A nanobody against a DUF4286 domain-containing protein from Marinilabiliaceae

The site on this Marinilabiliaceae DUF4286 domain-containing protein posed a problem of mixed chemistry. Greasy side chains from a helix and neighbouring strands lay close to charges of both signs, so a binder had to cover the former without stranding the latter away from water. All structures and binding changes described here were computed, and none was measured.

Target sequence: MLIFNTSFYVGEGSVEDWKRWLNEQLFVEVGKQVGDLPTEVFEVVSARPEENRIFSVQWRCSQLGEIRQVDDCVASVLSTLQSQFGESATHFSSIMKKL

Starting nanobody: QVQLQESGGGLVQAGGSLRLSCTTSGLTSTSNILSWFRQAPGEEREFVGAILRRYDVSDYADSVKGRFTISRDNAKNTFYLQMNSLKTEDTAVYYCAAEVGTLDPADLEDLYWGQGTQVTVSS

Modelled complex:
Amino acid sequence: MLIFNTSFYVGEGSVEDWKRWLNEQLFVEVGKQVGDLPTEVFEVVSARPEENRIFSVQWRCSQLGEIRQVDDCVASVLSTLQSQFGESATHFSSIMKKL
Amino acid sequence: QVQLQESGGGLVQAGGSLRLSCTTSGLTSTSNILSWFRQAPGEEREFVGAILRRYDVSDYADSVKGRFTISRDNAKNTFYLQMNSLKTEDTAVYYCAAEVGTLDPADLEDLYWGQGTQVTVSS
């Protein structure tokens, strides 16, 4: 079981606009280009003080082909993130492999 | 043009090890799937394992899990098949392949293939 994860670091003043971008752009495009994968969104809360709110958006993938498809689609949509948010929303993508 | 070239095949005794290399050129995306297949005489080509080019994540056929490991060196445009604890049934021509990423699954029917390298495991 593999998870394609993208972590977002979002300034408080941009959170509502980021949520809209998530639902209206990112999820719309992943649904169109890859299909209906199990998806979960988490807010990451840590013991350290953070200025940004941190969100983990996770797609559950059953095979390498699905990871490749999500990676391609997410990368293309994430190119618009900097244009719309500049430094107020940044991201980091990773793959989590179930042990 | 996408091109793949295997190297490192040869004769090895059972229980031994061998490392195959596949050098790639012409891949324009970092999200390709890089794969190893094998074909024994009189049999259909069999999936061995695959690795994502962009991430160091791999998957394997059950028959080779724990014995074979795929790795990649993106700086050299090369990926590898490390074969350990070889058995006589591992004797085959080994092929590397690359899947060119598309977002349309119907366009994934063509793989780019290498020419193959013979691996012979003797008892």
């Amino acid at each position: 079981m593999l998870i394609f994860n993208t972590s977002f670091y979002v300034g408080e003043g941009s959170v509502e606009d980021w949520k809209r971008w998530l639902n209206e752009q990112l999820f719309v495009e992943v649904g169109k280009q890859v299909g209906d994968l199990p998806t979960e969104v988490f807010e990451v809360v840590s013991a350290r003080p953070e200025e940004n709110r941190i969100f983990s958006v996770q797609w559950r993938c059953s095979q390498l082909g699905e990871i490749r498809q999500v990676d391609d689609c997410v990368a293309s949509v994430l190119s618009t993130l900097q244009s719309q948010f500049g430094e107020s929303a940044t991201h980091f993508s990773s793959i989590m492999k179930k042990l | 043009q996408v091109q793949l070239q295997e190297s490192g095949g040869g004769l090895v005794q059972a229980g031994g090890s061998l490392r195959l290399s596949c050098t790639t050129s012409g891949l324009t995306s970092t999200s390709n799937i890089l794969s190893w297949f094998r074909q024994a005489p009189g049999e259909e080509r069999e999936f061995v394992g695959a690795i994502l080019r962009r991430y160091d994540v791999s998957d394997y056929a059950d028959s080779v899990k724990g014995r074979f490991t795929i790795s990649r060196d993106n700086a050299k445009n090369t990926f590898y098949l490390q074969m350990n604890s070889l058995k006589t049934e591992d004797t085959a021509v080994y092929y590397c392949a690359a899947e060119v990423g598309t977002l349309d699954p119907a366009d994934l029917e063509d793989l780019y293939w290498g020419q193959g390298t013979q691996v012979t495991v003797s008892s």

Numbering is sequential along each chain, not by an antibody scheme. At the start, the binder's CDR2 covered the hydrophobic surface: Leu52 and Asp59 lay against target Leu64, Leu52 also against Ile67, and Tyr55 and Val57 against the target's strands. Binder Arg54 and Glu99 formed salt bridges with target Asp71 and Arg68, respectively. Each mutant was made from and compared with the reference, the best design up to that point. Mutations were always in the binder and were carried forward only where stated.

Mutant 1. Serine 31 to lysine and leucine 52 to asparagine made predicted binding much weaker. Ser31 in CDR1 had hydrogen-bonded to target Asp72, and Leu52 had rested on target Leu64 and Ile67. The mutant could not be placed reliably, but a polar amide was probably a poor cover for those aliphatic side chains.

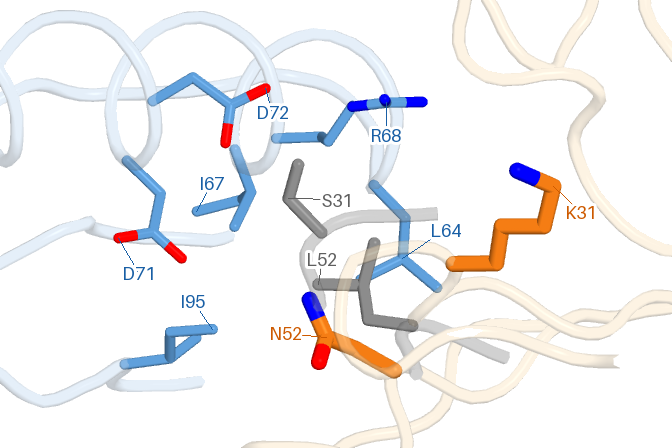
Leucine 52 to asparagine and serine 31 to lysine near target Leu64, Ile67 and Asp72, with old side chains gray, new ones orange and target residues blue. These views use one predicted model apiece and draw its polar contacts as dashes; the text follows the consensus of the predictions, so the two can differ.

Mutant 2. Leucine 52 to aspartate, glycine 101 to tryptophan and leucine 103 to tyrosine were expected to hurt badly. No dependable binding geometry emerged. Burying a carboxylate against target Leu64 and Ile67 would be costly, and the new CDR3 rings added bulk where the old residues had only grazed the target around Asp72.

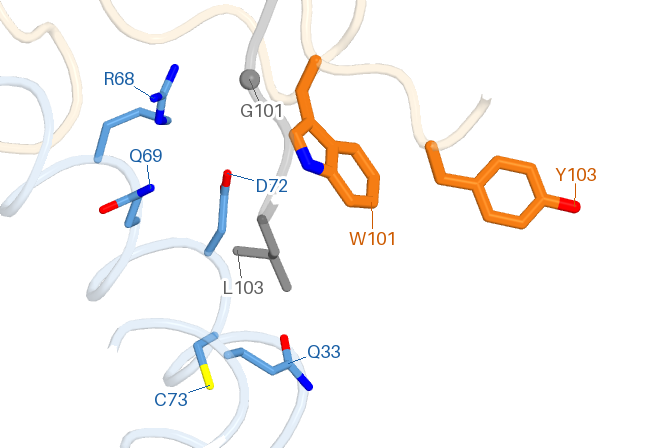
Leucine 103 to tyrosine and glycine 101 to tryptophan, overlaid on the reference pose near target Gln33, Arg68 and Asp72.

Mutant 3. With isoleucine 33 to leucine and tyrosine 55 to phenylalanine, predicted binding was stronger, and this became the reference. Ile33 had lain against target Arg68, whereas Leu33 met Leu64, a more natural hydrophobic partner. Phe55 kept the ring on target Phe4 and Ile95 and added Ser94. Binder Ser31 moved its hydrogen bond from target Asp72 to Asp71, Leu52 reached target Arg68, and Val57 left target Leu2. Better nonpolar packing may explain the gain, though neither mutation was tested alone.

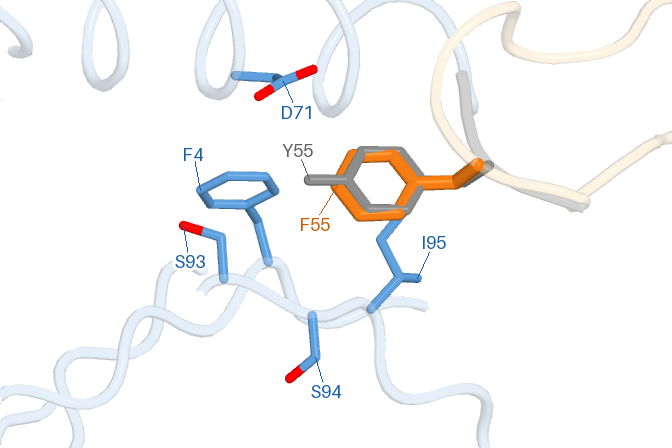
Tyrosine 55 to phenylalanine beside target Phe4, Ser94 and Ile95.

Mutant 4. Serine 29 to tyrosine, serine 31 to asparagine and glutamate 99 to glutamine greatly weakened predicted binding, leaving the complex uncertain. The serines had hydrogen-bonded to the target, Ser29 at Asp72 and Ser31 at Asp71 and Arg68. Glutamine preserved the shape of Glu99 but not the charge that had paired with target Arg68, one plausible cause.

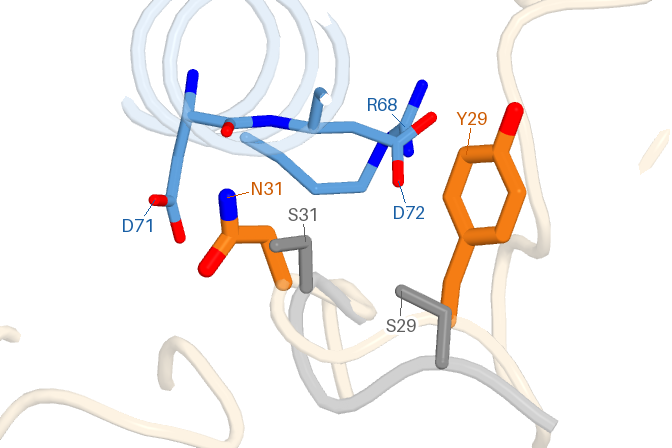
Serine 31 to asparagine and serine 29 to tyrosine, overlaid on the reference pose near target Arg68, Asp71 and Asp72.

Mutant 5. Serine 29 to asparagine, arginine 54 to glutamate and leucine 103 to aspartate were expected to hurt severely. There was no trustworthy model to inspect. Arg54 had paired with target Asp71, and Leu103 had leaned on target Glu66 and Gln69, so both new acids risked repulsion. Ser29's hydrogen bond to target Asp72 was also at stake.

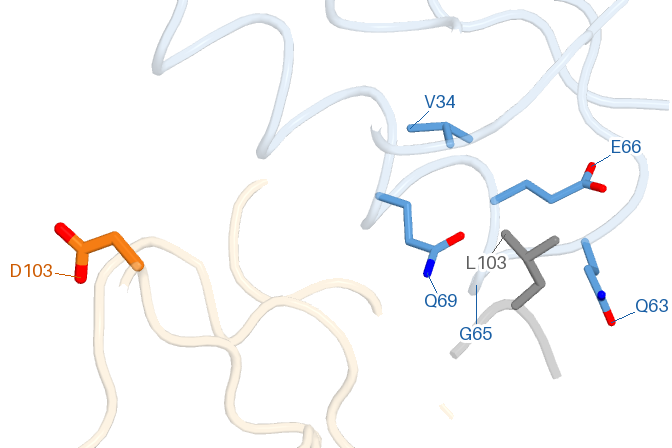
Leucine 103 to aspartate, overlaid on the reference pose near target Glu66 and Gln69.

Mutant 6. Arginine 54 to lysine with threonine 102 to glycine gave weaker predicted binding. Lys54 retained the salt bridge to target Asp71, and position 102 stayed at the fringe of the interface. Binder Ser31 lost its packing on target Asp72, as did Phe55 on target Ser94. Arginine's broad, flat charged group may have held this region better than lysine's amine.

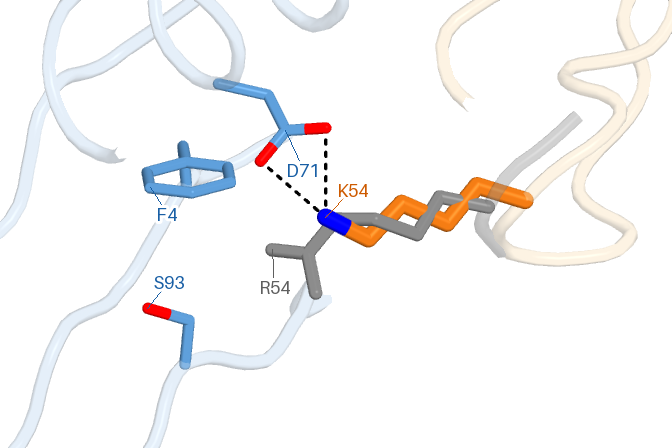
Arginine 54 to lysine near target Phe4, Asp71 and Ser93.

Mutant 7. Predicted binding after serine 58 to isoleucine, aspartate 59 to phenylalanine and threonine 102 to asparagine was much weaker. Phe59 added target Leu2 to the Leu64 contact that Asp59 had made, while Ile58 and Asn102 offered little. The binder shifted, and its Phe47 came onto target Leu64 as Leu52 and Val57 left it. The extra hydrophobic bulk may have displaced existing packing instead of adding to it.

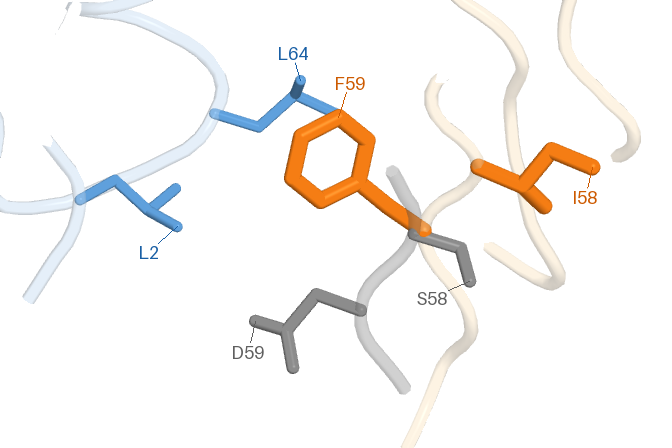
Aspartate 59 to phenylalanine and serine 58 to isoleucine near target Leu2 and Leu64.

Mutant 8. Serine 31 to asparagine, valine 100 to threonine and threonine 102 to glycine were expected to help, and all were carried into a new reference. Asn31 gave up the serine's contacts, and Thr100, like the valine, had no consistent partner. The binder settled differently, with backbone hydrogen bonds from Gly102 to target Arg68, Leu103 to target Gln69 and Ser58 to target Lys97. Binder Asn32 also came against target Arg68. Glycine's flexibility may have let CDR3 approach the helix, but Gly102 had not formed that bond in mutant 6, so the combination seemed to matter.

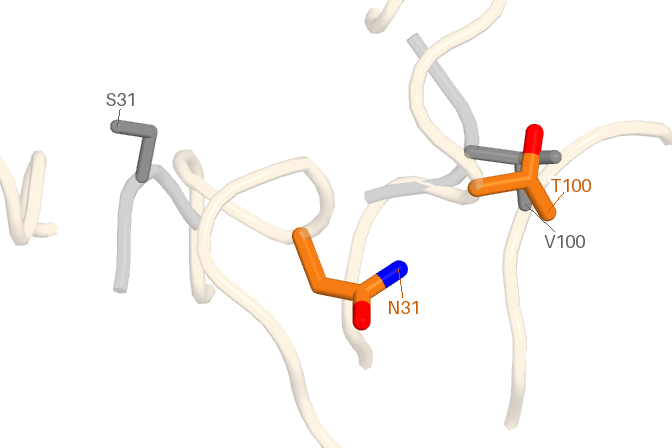
Serine 31 to asparagine and valine 100 to threonine, with the old binder overlaid on the new pose and no target residue close enough to draw.

Mutant 9. Phenylalanine 55 to tyrosine, valine 57 to isoleucine and serine 58 to tryptophan left predicted binding far weaker. Tyr55 traded packing on target Phe4 for a hydrogen bond to Asp71, and Ile57 pressed more closely on target Leu64 and Ile95. Trp58, however, lacked the serine's backbone bond to target Lys97, and binder Asn32, Leu103 and Pro105 lost contacts with the helix. Larger CDR2 side chains may have levered the other loops away.

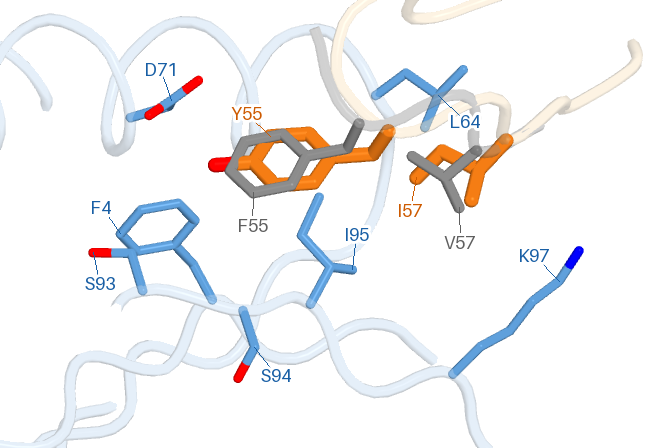
Phenylalanine 55 to tyrosine and valine 57 to isoleucine near target Phe4, Leu64, Asp71 and Ile95.

Mutant 10. Leucine 52 to tryptophan, glutamate 99 to glutamine and aspartate 104 to glutamine were expected to hurt greatly. The binder's placement became unreliable. Tryptophan may have been too large for Leu52's seat among target Leu64, Ile67 and Arg68, and the other mutations removed negative charge near that arginine.

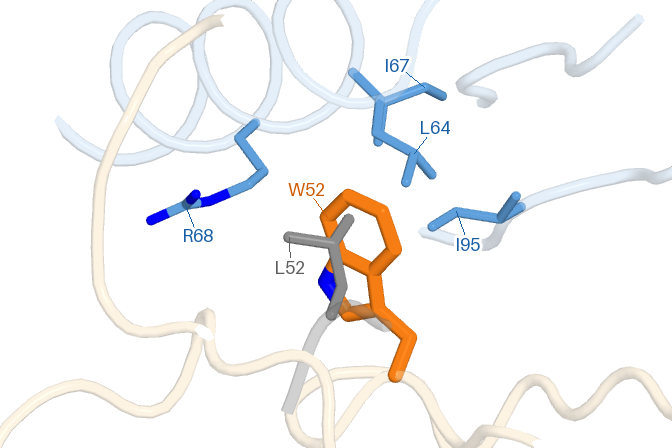
Leucine 52 to tryptophan among target Leu64, Ile67, Arg68 and Ile95.

Mutant 11. Phenylalanine 55 to glutamine plus glycine 101 to tyrosine produced much weaker predicted binding, with no credible complex. Glutamine removed the ring that had covered target Phe4 and Ile95, while tyrosine may have crowded target Arg68, which Gly101 had only brushed.

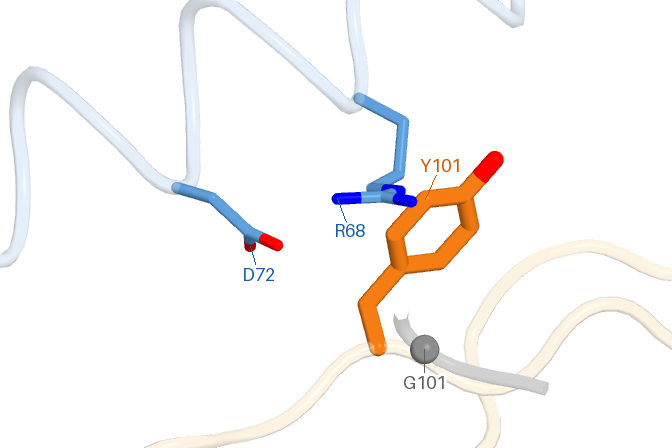
Glycine 101 to tyrosine, overlaid on the reference pose near target Arg68 and Asp72.

Mutant 12. Isoleucine 51 to phenylalanine and phenylalanine 55 to tyrosine left predicted binding about the same, and the reference stood. Position 51 remained marginal to target Leu64. Tyr55 again exchanged target Phe4 for a hydrogen bond to Asp71, apparently an even trade. This suggested that mutant 9 had suffered mainly from its changes at 57 and 58.

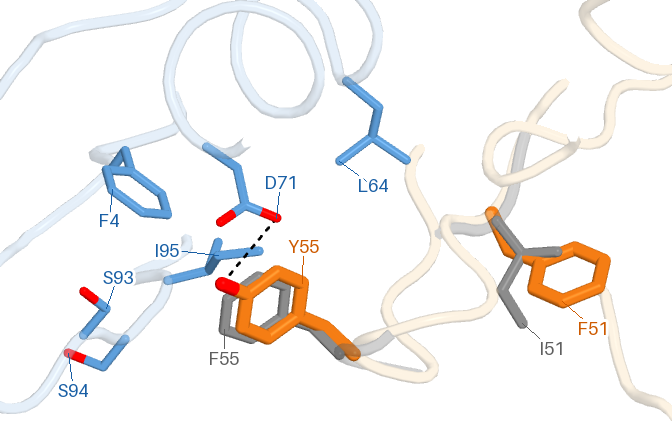
Phenylalanine 55 to tyrosine and isoleucine 51 to phenylalanine near target Phe4, Leu64, Asp71 and Ile95.

Mutant 13. For aspartate 59 to asparagine and glycine 102 to arginine, predicted binding was far weaker. Asn59 still lay against target Leu64. Arg102 lost the glycine's backbone bond to target Arg68, and binder Asn32 and Pro105 also came off that residue. A long cation beside a target arginine was the likelier culprit, although the lost charge at 59 could have contributed.

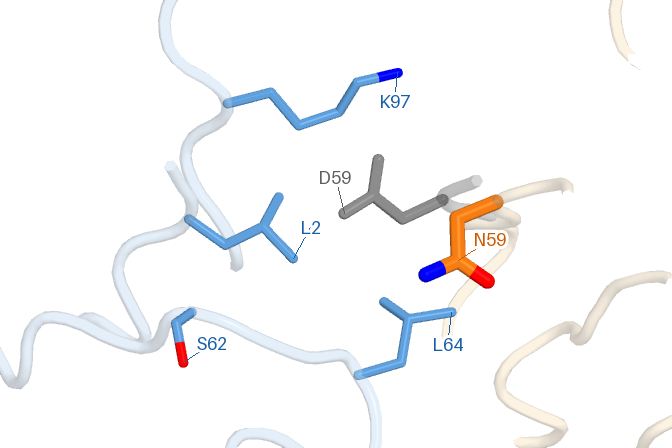
Aspartate 59 to asparagine near target Leu2, Leu64 and Lys97.

Mutant 14. Arginine 54 to histidine, aspartate 104 to serine and proline 105 to histidine were expected to hurt heavily, and the binder found no clear position. Histidine, short and mostly neutral, was unlikely to replace Arg54's salt bridge to target Asp71. Asp104 had been peripheral, but Pro105 had nestled against target Gly65, Arg68 and Gln69.

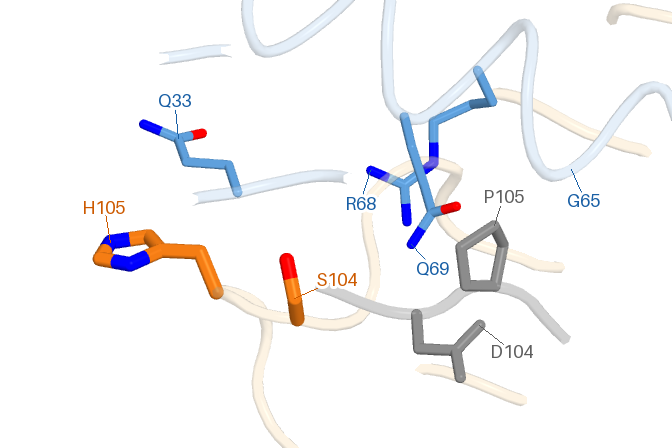
Aspartate 104 to serine and proline 105 to histidine, overlaid on the reference pose near target Gly65, Arg68 and Gln69.

Mutant 15. Alanine 50 to methionine with aspartate 59 to asparagine sharply weakened predicted binding. Both original residues had bordered target Leu64, and the mutant gave no reliable structure of the complex. Methionine may have overfilled the space, but this second loss involving Asn59 also kept that mutation under suspicion.

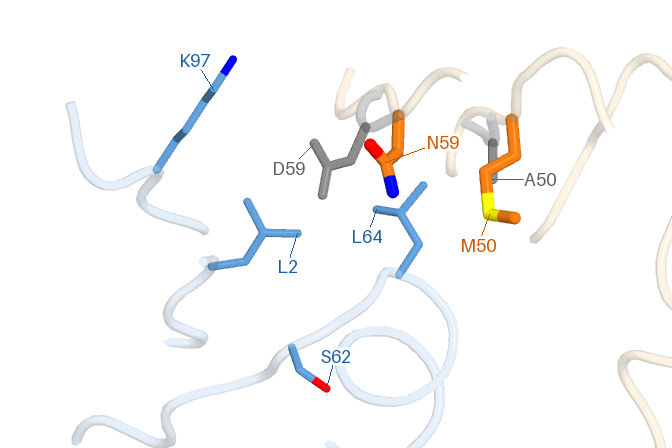
Aspartate 59 to asparagine and alanine 50 to methionine near target Leu2, Leu64 and Lys97.

Mutant 16. Leucine 52 to phenylalanine, arginine 54 to serine and phenylalanine 55 to leucine resulted in much weaker predicted binding. Phe52 kept all the leucine's partners. Ser54 lost the salt bridge to target Asp71, and Leu55 only skimmed target Ile95, leaving Phe4 behind. Binder Asn32 and Ser58 also lost their contacts. A new hydrogen bond from binder Asp59 to the target's Leu64 backbone apparently could not compensate.

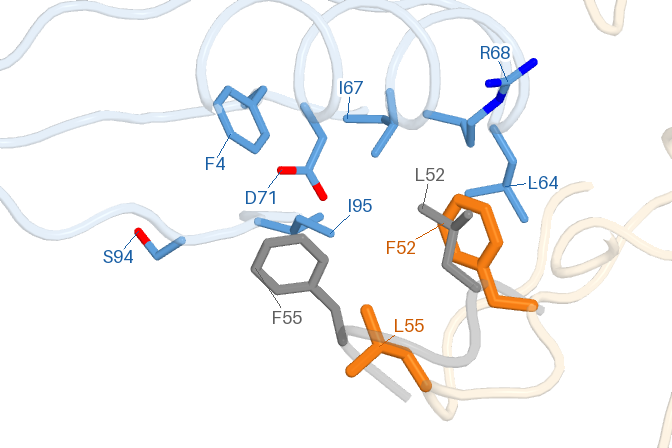
Leucine 52 to phenylalanine and phenylalanine 55 to leucine near target Phe4, Leu64, Ile67 and Ile95.

Mutant 17. Arginine 54 to histidine together with glycine 102 to glutamine was expected to hurt a great deal. The modelled arrangement was too uncertain to read, but the pair threatened both the salt bridge to target Asp71 and the backbone bond to target Arg68.

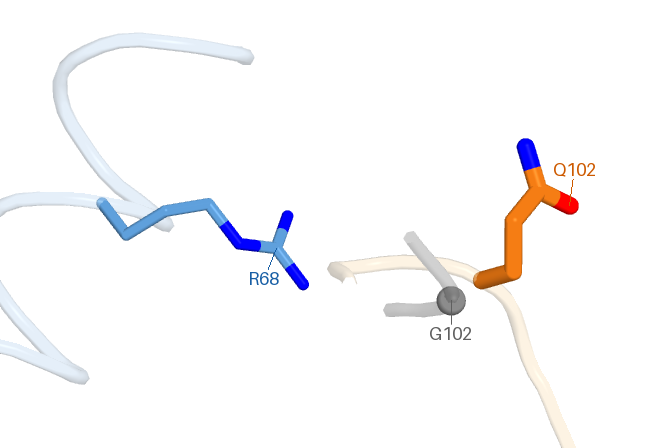
Glycine 102 to glutamine, overlaid on the reference pose near target Arg68.

Mutant 18. Leucine 52 to proline, glycine 101 to arginine and aspartate 104 to phenylalanine made predicted binding far weaker, without a well-defined complex. Proline could have distorted CDR2 and shortened its reach to target Leu64 and Ile67. The CDR3 mutations added a positive charge and removed a negative one beside target Arg68.

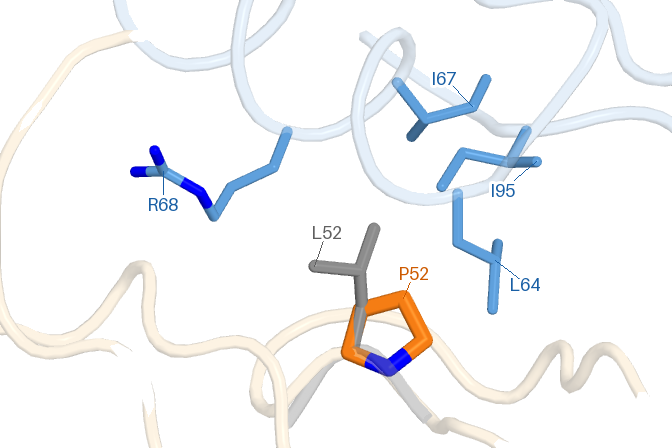
Leucine 52 to proline near target Leu64, Ile67, Arg68 and Ile95.

Mutant 19. With arginine 54 to lysine, phenylalanine 55 to tyrosine and glutamate 99 to asparagine, predicted binding was weaker. Lys54 kept its salt bridge and Tyr55 hydrogen-bonded to the same target Asp71. Asn99 reduced the salt bridge with target Arg68 to a hydrogen bond, and binder Asn32 and Pro105 left that arginine. New bonds from binder Asn31 to target Asp71 and Asp72 seemed insufficient to offset this.

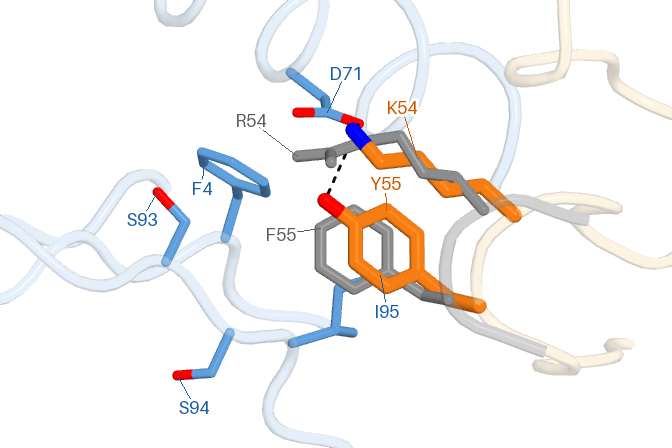
Phenylalanine 55 to tyrosine and arginine 54 to lysine near target Phe4, Asp71 and Ile95.

The best design overall was mutant 8, which differed from the start at Asn31, Leu33, Phe55, Thr100 and Gly102. Its predicted binding was much stronger than the starting nanobody's, although the modelled interface carried only moderate confidence.

Final nanobody: QVQLQESGGGLVQAGGSLRLSCTTSGLTSTNNLLSWFRQAPGEEREFVGAILRRFDVSDYADSVKGRFTISRDNAKNTFYLQMNSLKTEDTAVYYCAAETGGLDPADLEDLYWGQGTQVTVSS

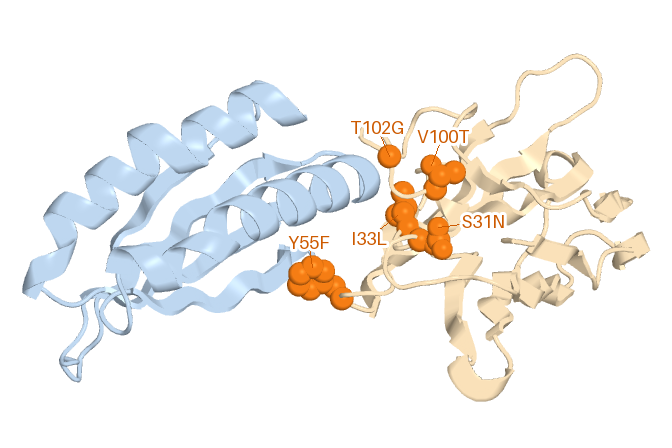
The final complex, with the target pale blue, the binder pale orange and side chains that differ from the start as orange spheres.

Because mutations always came in groups, the preferences at single positions remained inferences. The predictions favored leucines at binder positions 33 and 52 over the target's Leu64 region, and an aromatic ring at 55 against target Ile95, with phenylalanine or tyrosine both plausible. They favored opposite charges on either side of that packing: Arg54 for target Asp71 and Glu99 for target Arg68. That target arginine was also surrounded by binder Asn32, Pro105 and the backbone of Gly102, while the backbones of Leu103 and Ser58 bonded to target Gln69 and Lys97.

The predictions disfavored mutants that put a polar residue at 52, neutralized or reversed the salt-bridge charges, replaced Asp59, or placed cations near target Arg68. They also disfavored added bulk at 50, 58, 101 and 102, where small residues appeared to let the loops lie close to the target.